Client: The target is an Lrp/AsnC family transcriptional regulator from a Candidatus Bathyarchaeota archaeon: MIEAYVLLRIKPGQDRSVFRKVKKLKRVTEMDTVYGEYDLLIKVQVETMEDLDSFIFDTVRAIKGVERSTTLITIEPPVEGKGR

The starting nanobody, numbered sequentially along its chain, is: EVQLVESGGGLVEAGGSLRLSCVASGLVSSLISMAWFRQVPGQEREFVSHIIWSDGRTYYADSVKGRFTISRDNAKNAMYLQMNELKPDDTAVYYCAAATFVIRLNFNDGLYNFWGQGTQVTVSS

The predicted pose of the binder on its target:
């Protein structure tokens, strides 16, 4: 099981349309709006790296209004805590 | 599919209390987050409070902190909003909302999957 954070940059005026599509995606486990160079932060859970790659390119980046995406793959720490 | 039904609204004098309820039905096992929003006609929907089911963490808008308390009853698939020290500015239609994922940074109304029909709260001076 692989977890990743994906940051999305959305075309001005298309945030509601993108939100509507992203919030229906089964692999999304967290979703928040953010300020800065990106507009939306999501957390996704997939079984393999191939599944992650397919999800990013075939599903997320295919959404009209998504201009850029950046994926950060998490490394599971051995214990719960304040890690980075 | 999930249905949300609010109840408990009404007319109350300033300084009084009301308790709102939101009962979920349908595929309730899919719900991860729930929230209260409110709206005055002609204004944008305003975030009030949010609760994450899995860990019980709660969040409040600054305007209601210390006066409102969100809670849940897992057995009844219900969420509550206890509203104390009510002010005329709290007058609004209150909506129950739910999402199938965790939200914890910015409680934007566009992120929620399901919405109730609303219940009116009117606070007289």
């Amino acid at each position: 099981m692989i977890e990743a954070y994906v940051l999305l940059r959305i075309k001005p005026g298309q945030d509601r349309s993108v939100f509507r599509k992203v919030k229906k995606l089964k692999r999304v486990t967290e979703m928040d709006t953010v300020y800065g160079e990106y507009d939306l932060l999501i957390k996704v859970q997939v079984e393999t790296m191939e599944d992650l790659d397919s999800f990013i390119f075939d599903t997320v980046r295919a959404i009209k209004g998504v201009e850029r995406s950046t994926t950060l793959i998490t490394i599971e720490p051995p214990v719960e805590g304040k890690g980075r | 599919e999930v249905q949300l039904v609010e109840s408990g609204g009404g007319l109350v004098e300033a300084g009084g209390s009301l308790r709102l309820s939101c009962v979920a039905s349908g595929l309730v096992s899919s719900l991860i987050s729930m929230a209260w929003f409110r709206q005055v006609p002609g204004q944008e929907r305003e975030f009030v409070s949010h609760i994450i089911w899995s860990d019980g963490r709660t969040y409040y808008a600054d305007s209601v902190k210390g006066r409102f308390t969100i809670s849940r009853d897992n057995a009844k698939n219900a969420m509550y909003l206890q509203m104390n020290e009510l002010k005329p500015d709290d007058t609004a239609v209150y909506y129950c909302a739910a999402a199938t994922f965790v939200i914890r940074l910015n409680f934007n109304d566009g992120l929620y999957n399901f919405w109730g029909q609303g219940t009116q709260v009117t606070v007289s001076s």

Where do they meet?

Consultant: All structures and outcomes here are computed, not measured. The nanobody's CDR3 lies along the target's strand from T29 to T33 and against a helix bearing R16, F19 and K23. Binder V102 pairs with the strand's backbone, F101 and L111 pack around target M31, and R104 and D109 form salt bridges with target E30 and R16, respectively. Each trial mutates the parent, the best design so far.

Client: Does G110->K improve binding over the parent?

Consultant: No, predicted binding declines. The backbone hydrogen bond to target K23 survives, but the lysine lies against target F19 and R16, where like charges probably repel.

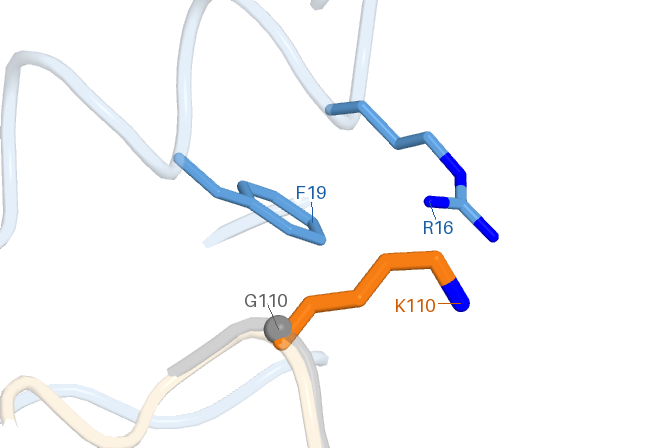
G110->K near target R16 and F19, with the old residue gray, the new one orange and target residues blue. Here and below, any dashes link polar atoms that lie close in one sampled model; the text counts only contacts that most of the models share.

Client: What happens with V102->R/L105->R/G110->Y?

Consultant: Predicted binding decreases sharply. R102 adds a salt bridge to target E30, R105 keeps its contacts with target D32, and Y110 packs against the helix. However, binder N108 loses target T33 and L111 loses target F19, suggesting a disturbed loop.

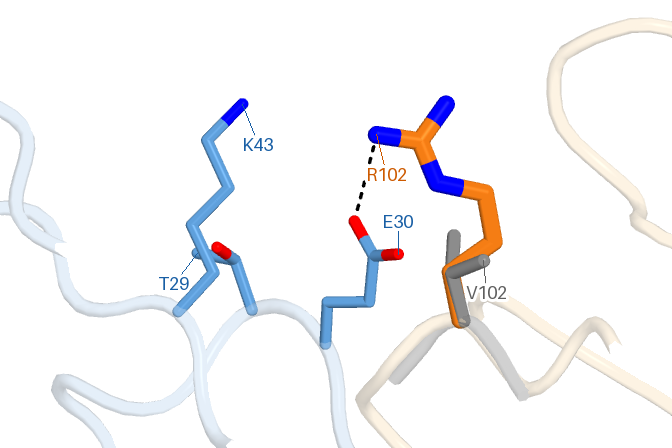
V102->R with target T29, E30 and K43.

Client: Is F101->I/I103->L enhancing, neutral or detrimental?

Consultant: Strongly detrimental in the prediction, with no reliable bound arrangement. Binder I103 only grazes the target, whereas F101 covers target K23, T29, E30 and M31. Losing that ring is a plausible, unproven cause.

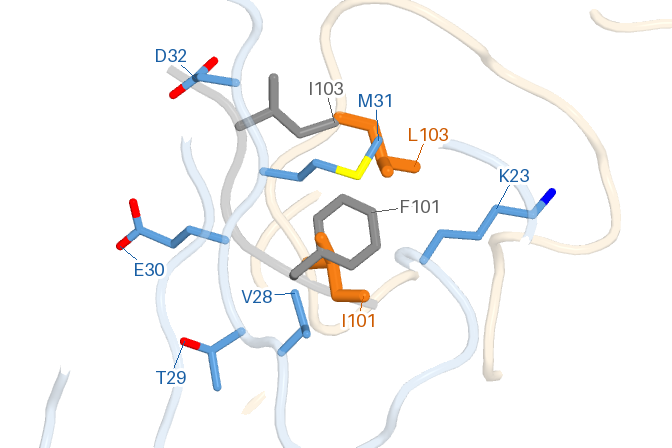
F101->I/I103->L with target K23 and V28 through D32.

Client: Evaluate R104->Y/L111->K: better, worse or equivalent?

Consultant: A far worse predicted binder, which finds no convincing placement. It removes the salt bridge to target E30 and puts a charge where leucine meets the target's nonpolar F19 and M31. Either could be costly.

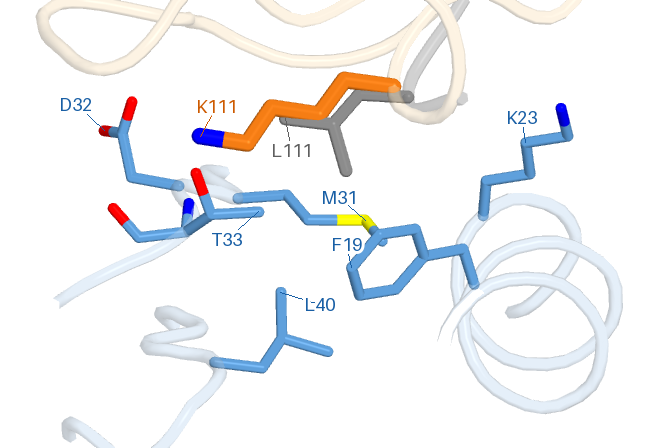
L111->K laid onto the parent's pose, with target F19, M31 and T33.

Client: Is binding preserved in F101->Y/I103->L/G110->I?

Consultant: No, it's predicted to be greatly reduced, and the docking becomes uncertain. Tyrosine adds a hydroxyl to a packed ring, and isoleucine adds bulk beside the target helix, but their effects can't be separated from that of I103->L.

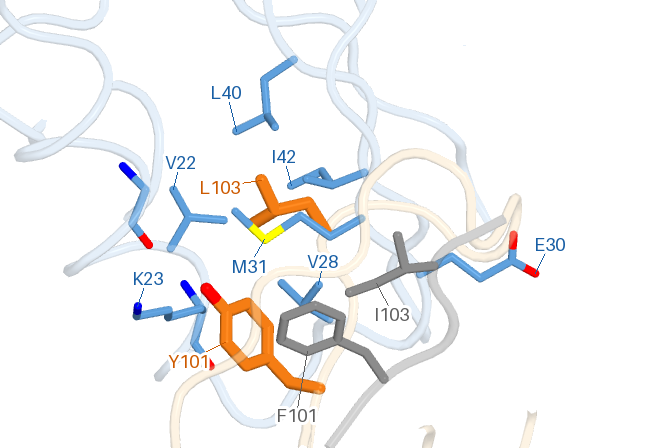
F101->Y/I103->L laid onto the parent's pose, with target K23, V28 and M31.

Client: Does G110->E/L111->R improve binding?

Consultant: No, predicted binding declines steeply, leaving no dependable pose. Glutamate might seem to suit nearby target R16, but the glycine is gone, and arginine brings charge to leucine's nonpolar site.

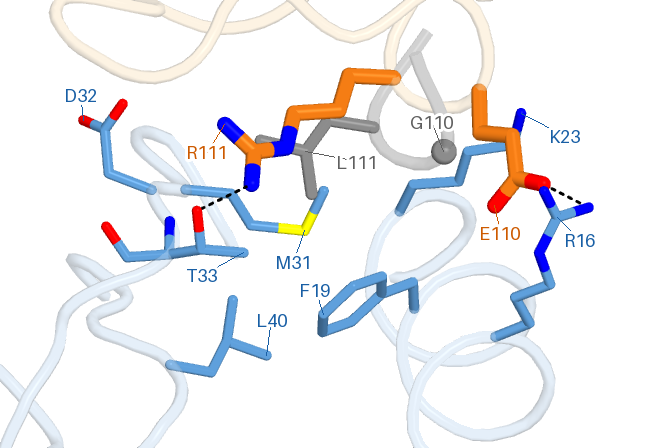
G110->E/L111->R with target R16, F19 and M31.

Client: What does G110->P do?

Consultant: Predicted binding decreases drastically, with no clear binding mode. Proline restricts the backbone just where it bonds to target K23. The loop may need glycine's flexibility or its small size.

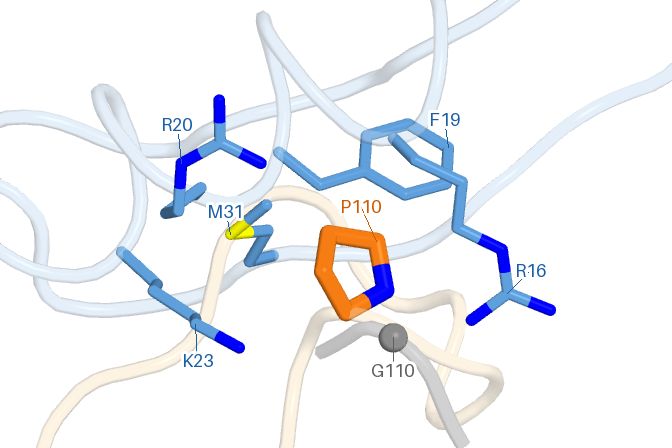
G110->P laid onto the parent's pose, with target R16, F19 and K23.

Client: How would you classify T100->Y/F101->L/L105->Y?

Consultant: Highly detrimental to predicted affinity. Y100 makes no lasting contact, L101 trades target E30 for V28, and Y105 keeps leucine's contacts with target D32. Binder N108 gains a hydrogen bond to target R16, while L111 loses target T33. No single mutation can be blamed here.

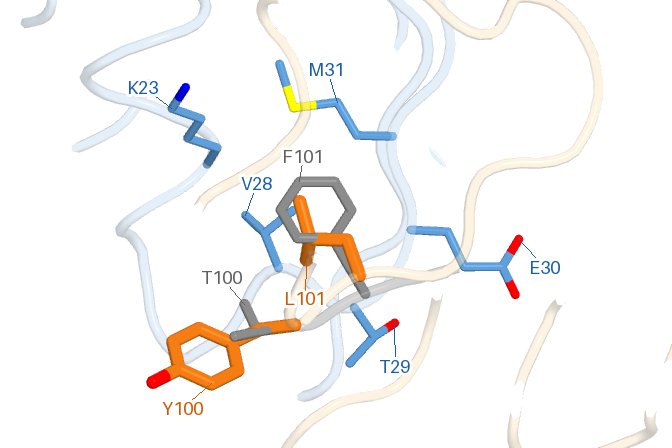
T100->Y/F101->L with target K23 and V28 through M31.

Client: Is F101->I/I103->A/L105->Q better, worse or equivalent?

Consultant: Much worse, as modelled, with no trustworthy pose. Nonpolar surface shrinks at each position along the target strand, which plausibly weakens the packing.

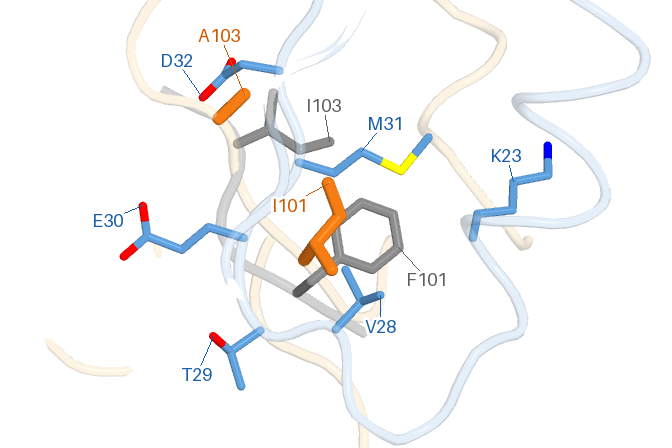
F101->I/I103->A laid onto the parent's pose, with target K23, M31 and D32.

Client: Does V102->I/N108->H preserve binding?

Consultant: It's preserved and improved in the prediction, so this becomes the parent. I102 retains the backbone pairing with target T29 and M31 and the packing on E30. H108 touches target F19 as well as T33. That ring contact may help, though neither mutation is tested alone.

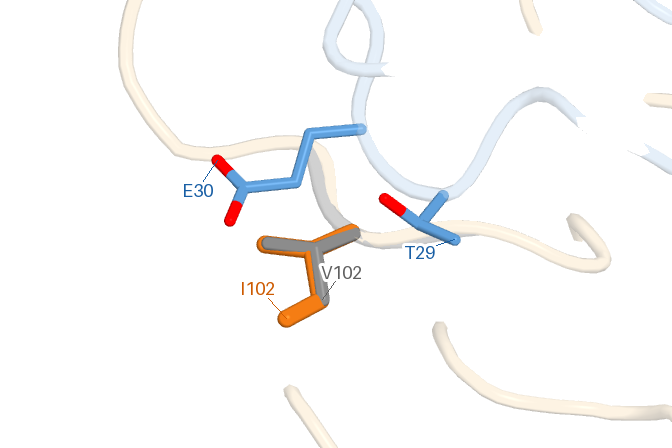
V102->I with target T29 and E30.

Client: Does N106->S improve on this parent?

Consultant: No, predicted binding is on a par, and the parent stays. Serine keeps asparagine's hydrogen bonds to target D32 and T33, and adds bonding and packing with T33. Either small polar residue seems to fit.

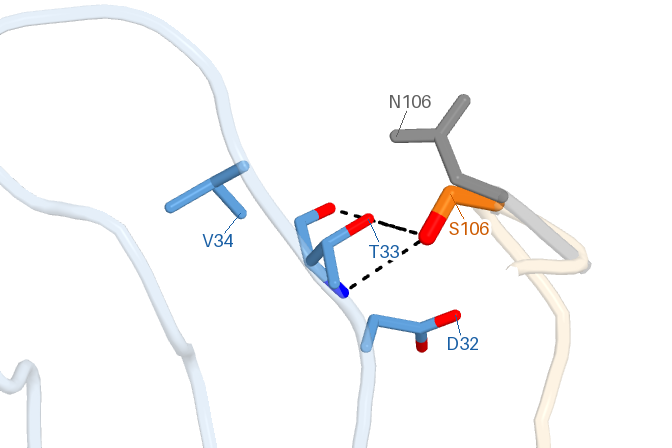
N106->S with target D32, T33 and V34.

Client: What happens with W53->V/L105->W/N106->S?

Consultant: Predicted binding increases, and all three carry forward. Position 53, in CDR2, has no stable target contact either way. W105 keeps the backbone bond and packing at target D32, while S106 hydrogen-bonds to D32 and T33. Since serine alone is neutral, the other mutations or their combination probably matter.

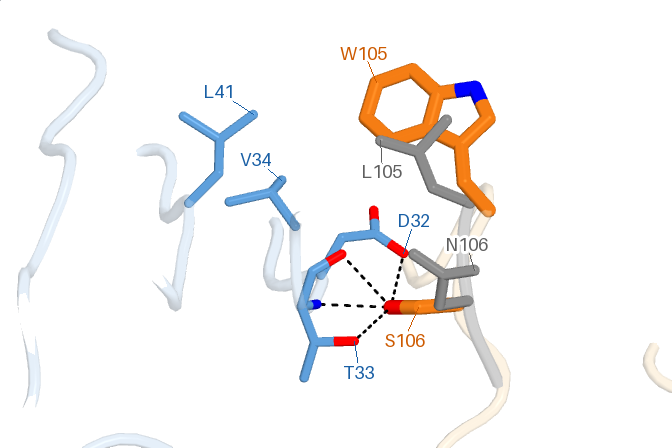
L105->W/N106->S with target D32, T33, V34 and L41.

Client: Is I102->A/L111->F enhancing, neutral or detrimental?

Consultant: Neutral in the prediction, so the parent stands. A102 keeps the strand pairing, F111 extends to target L40, and binder H108 swaps target T33 for R16. Both may be tolerated, or a gain may offset a loss.

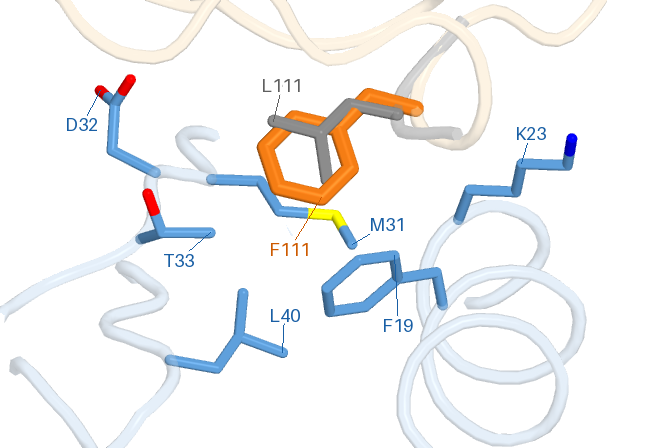
L111->F with target F19, M31 and L40.

Client: How does the binder's I32->Q compare?

Consultant: It's a better predicted binder and the new parent. This CDR1 position holds no consistent target contact before or after. Binder F101 gains target V28, while H108 loses target T33 and L111 loses target D32. These shifts don't clearly explain the gain, which may be indirect.

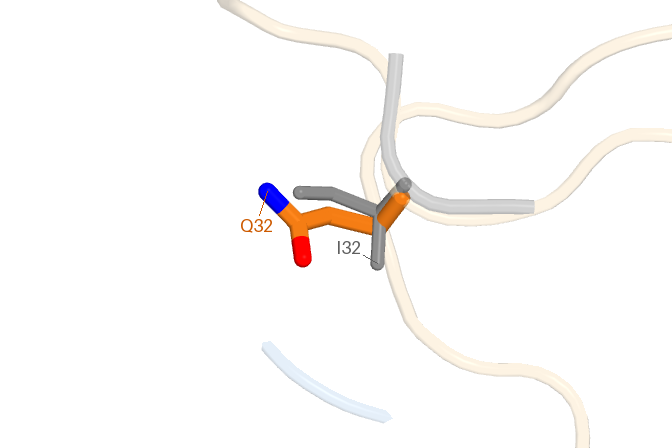
Binder I32->Q, with no target residue close enough to draw.

Client: Is binding preserved with F101->L?

Consultant: No, predicted binding is severely reduced. Leucine still touches target K23, V28, T29 and M31 but loses E30. Hydrogen bonds from binder W105 and N113 to the target backbone also disappear. This lone mutation suggests that phenylalanine's broad ring seats the whole loop.

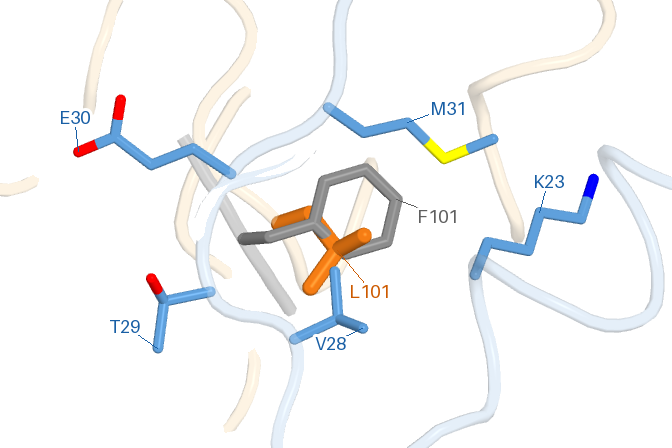
F101->L with target K23 and V28 through M31.

Client: Does I102->R/W105->K/N113->Y improve binding?

Consultant: No, predicted binding declines heavily, despite a salt bridge from R102 to target E30. The parent's W105 packs against target D32, V34 and L41 and bonds to the T33 backbone, whereas lysine keeps only its backbone bond to D32. Y113 exchanges a hydrogen bond to target K23 for packing on K23 and K24. These losses may outweigh the new charge pair.

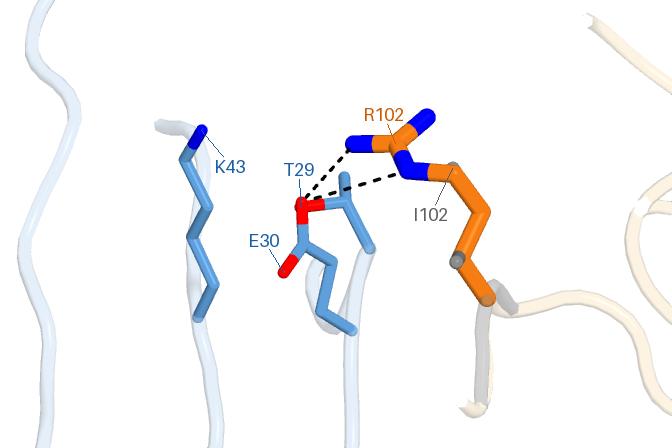
I102->R with target T29, E30 and K43.

Client: What does L111->V do?

Consultant: Predicted binding decreases. Valine still meets target F19 and M31 but loses T33, and binder W105 and S106 also shed contacts. It is probably too short to fill the site.

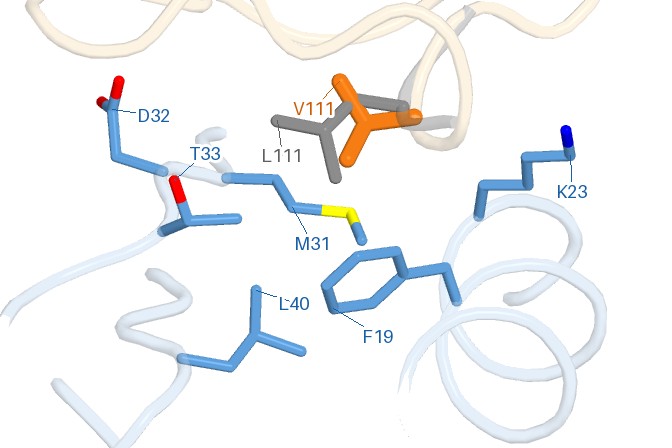
L111->V with target F19, M31 and T33.

Client: Which design is best overall?

Consultant: The one carrying I32->Q/W53->V/V102->I/L105->W/N106->S/N108->H, with a confidently modelled interface and far better predicted binding than the start: EVQLVESGGGLVEAGGSLRLSCVASGLVSSLQSMAWFRQVPGQEREFVSHIIVSDGRTYYADSVKGRFTISRDNAKNAMYLQMNELKPDDTAVYYCAAATFIIRWSFHDGLYNFWGQGTQVTVSS

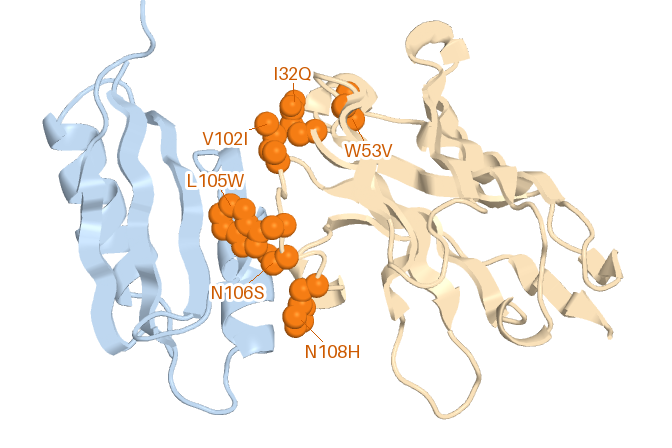
The final complex, target pale blue and binder pale orange, with side chains that differ from the start as orange spheres.

Client: What does this target want from a binder?

Consultant: The predictions favor a CDR3 whose backbone bonds to the target strand through positions 102 and 104 to 106, with nonpolar side chains packed around target M31. They prefer phenylalanine at 101, leucine or possibly phenylalanine at 111, and glycine at 110 beside the helix.

Modest nonpolar residues suit 102, and serine or asparagine suits 106. W105 near target V34 and L41, H108 against target F19, and the binder's Q32 and V53 accompany predicted gains, although only Q32 is tested alone. The best design also keeps the salt bridges from R104 and D109 and the bond from N113 to target K23.

The predictions argue against shrinking 101 or 111 and against replacing G110. Variants with a positive charge at 102, 105 or 111 also fare poorly, though always alongside other mutations, so an added salt bridge is no guarantee of better predicted binding.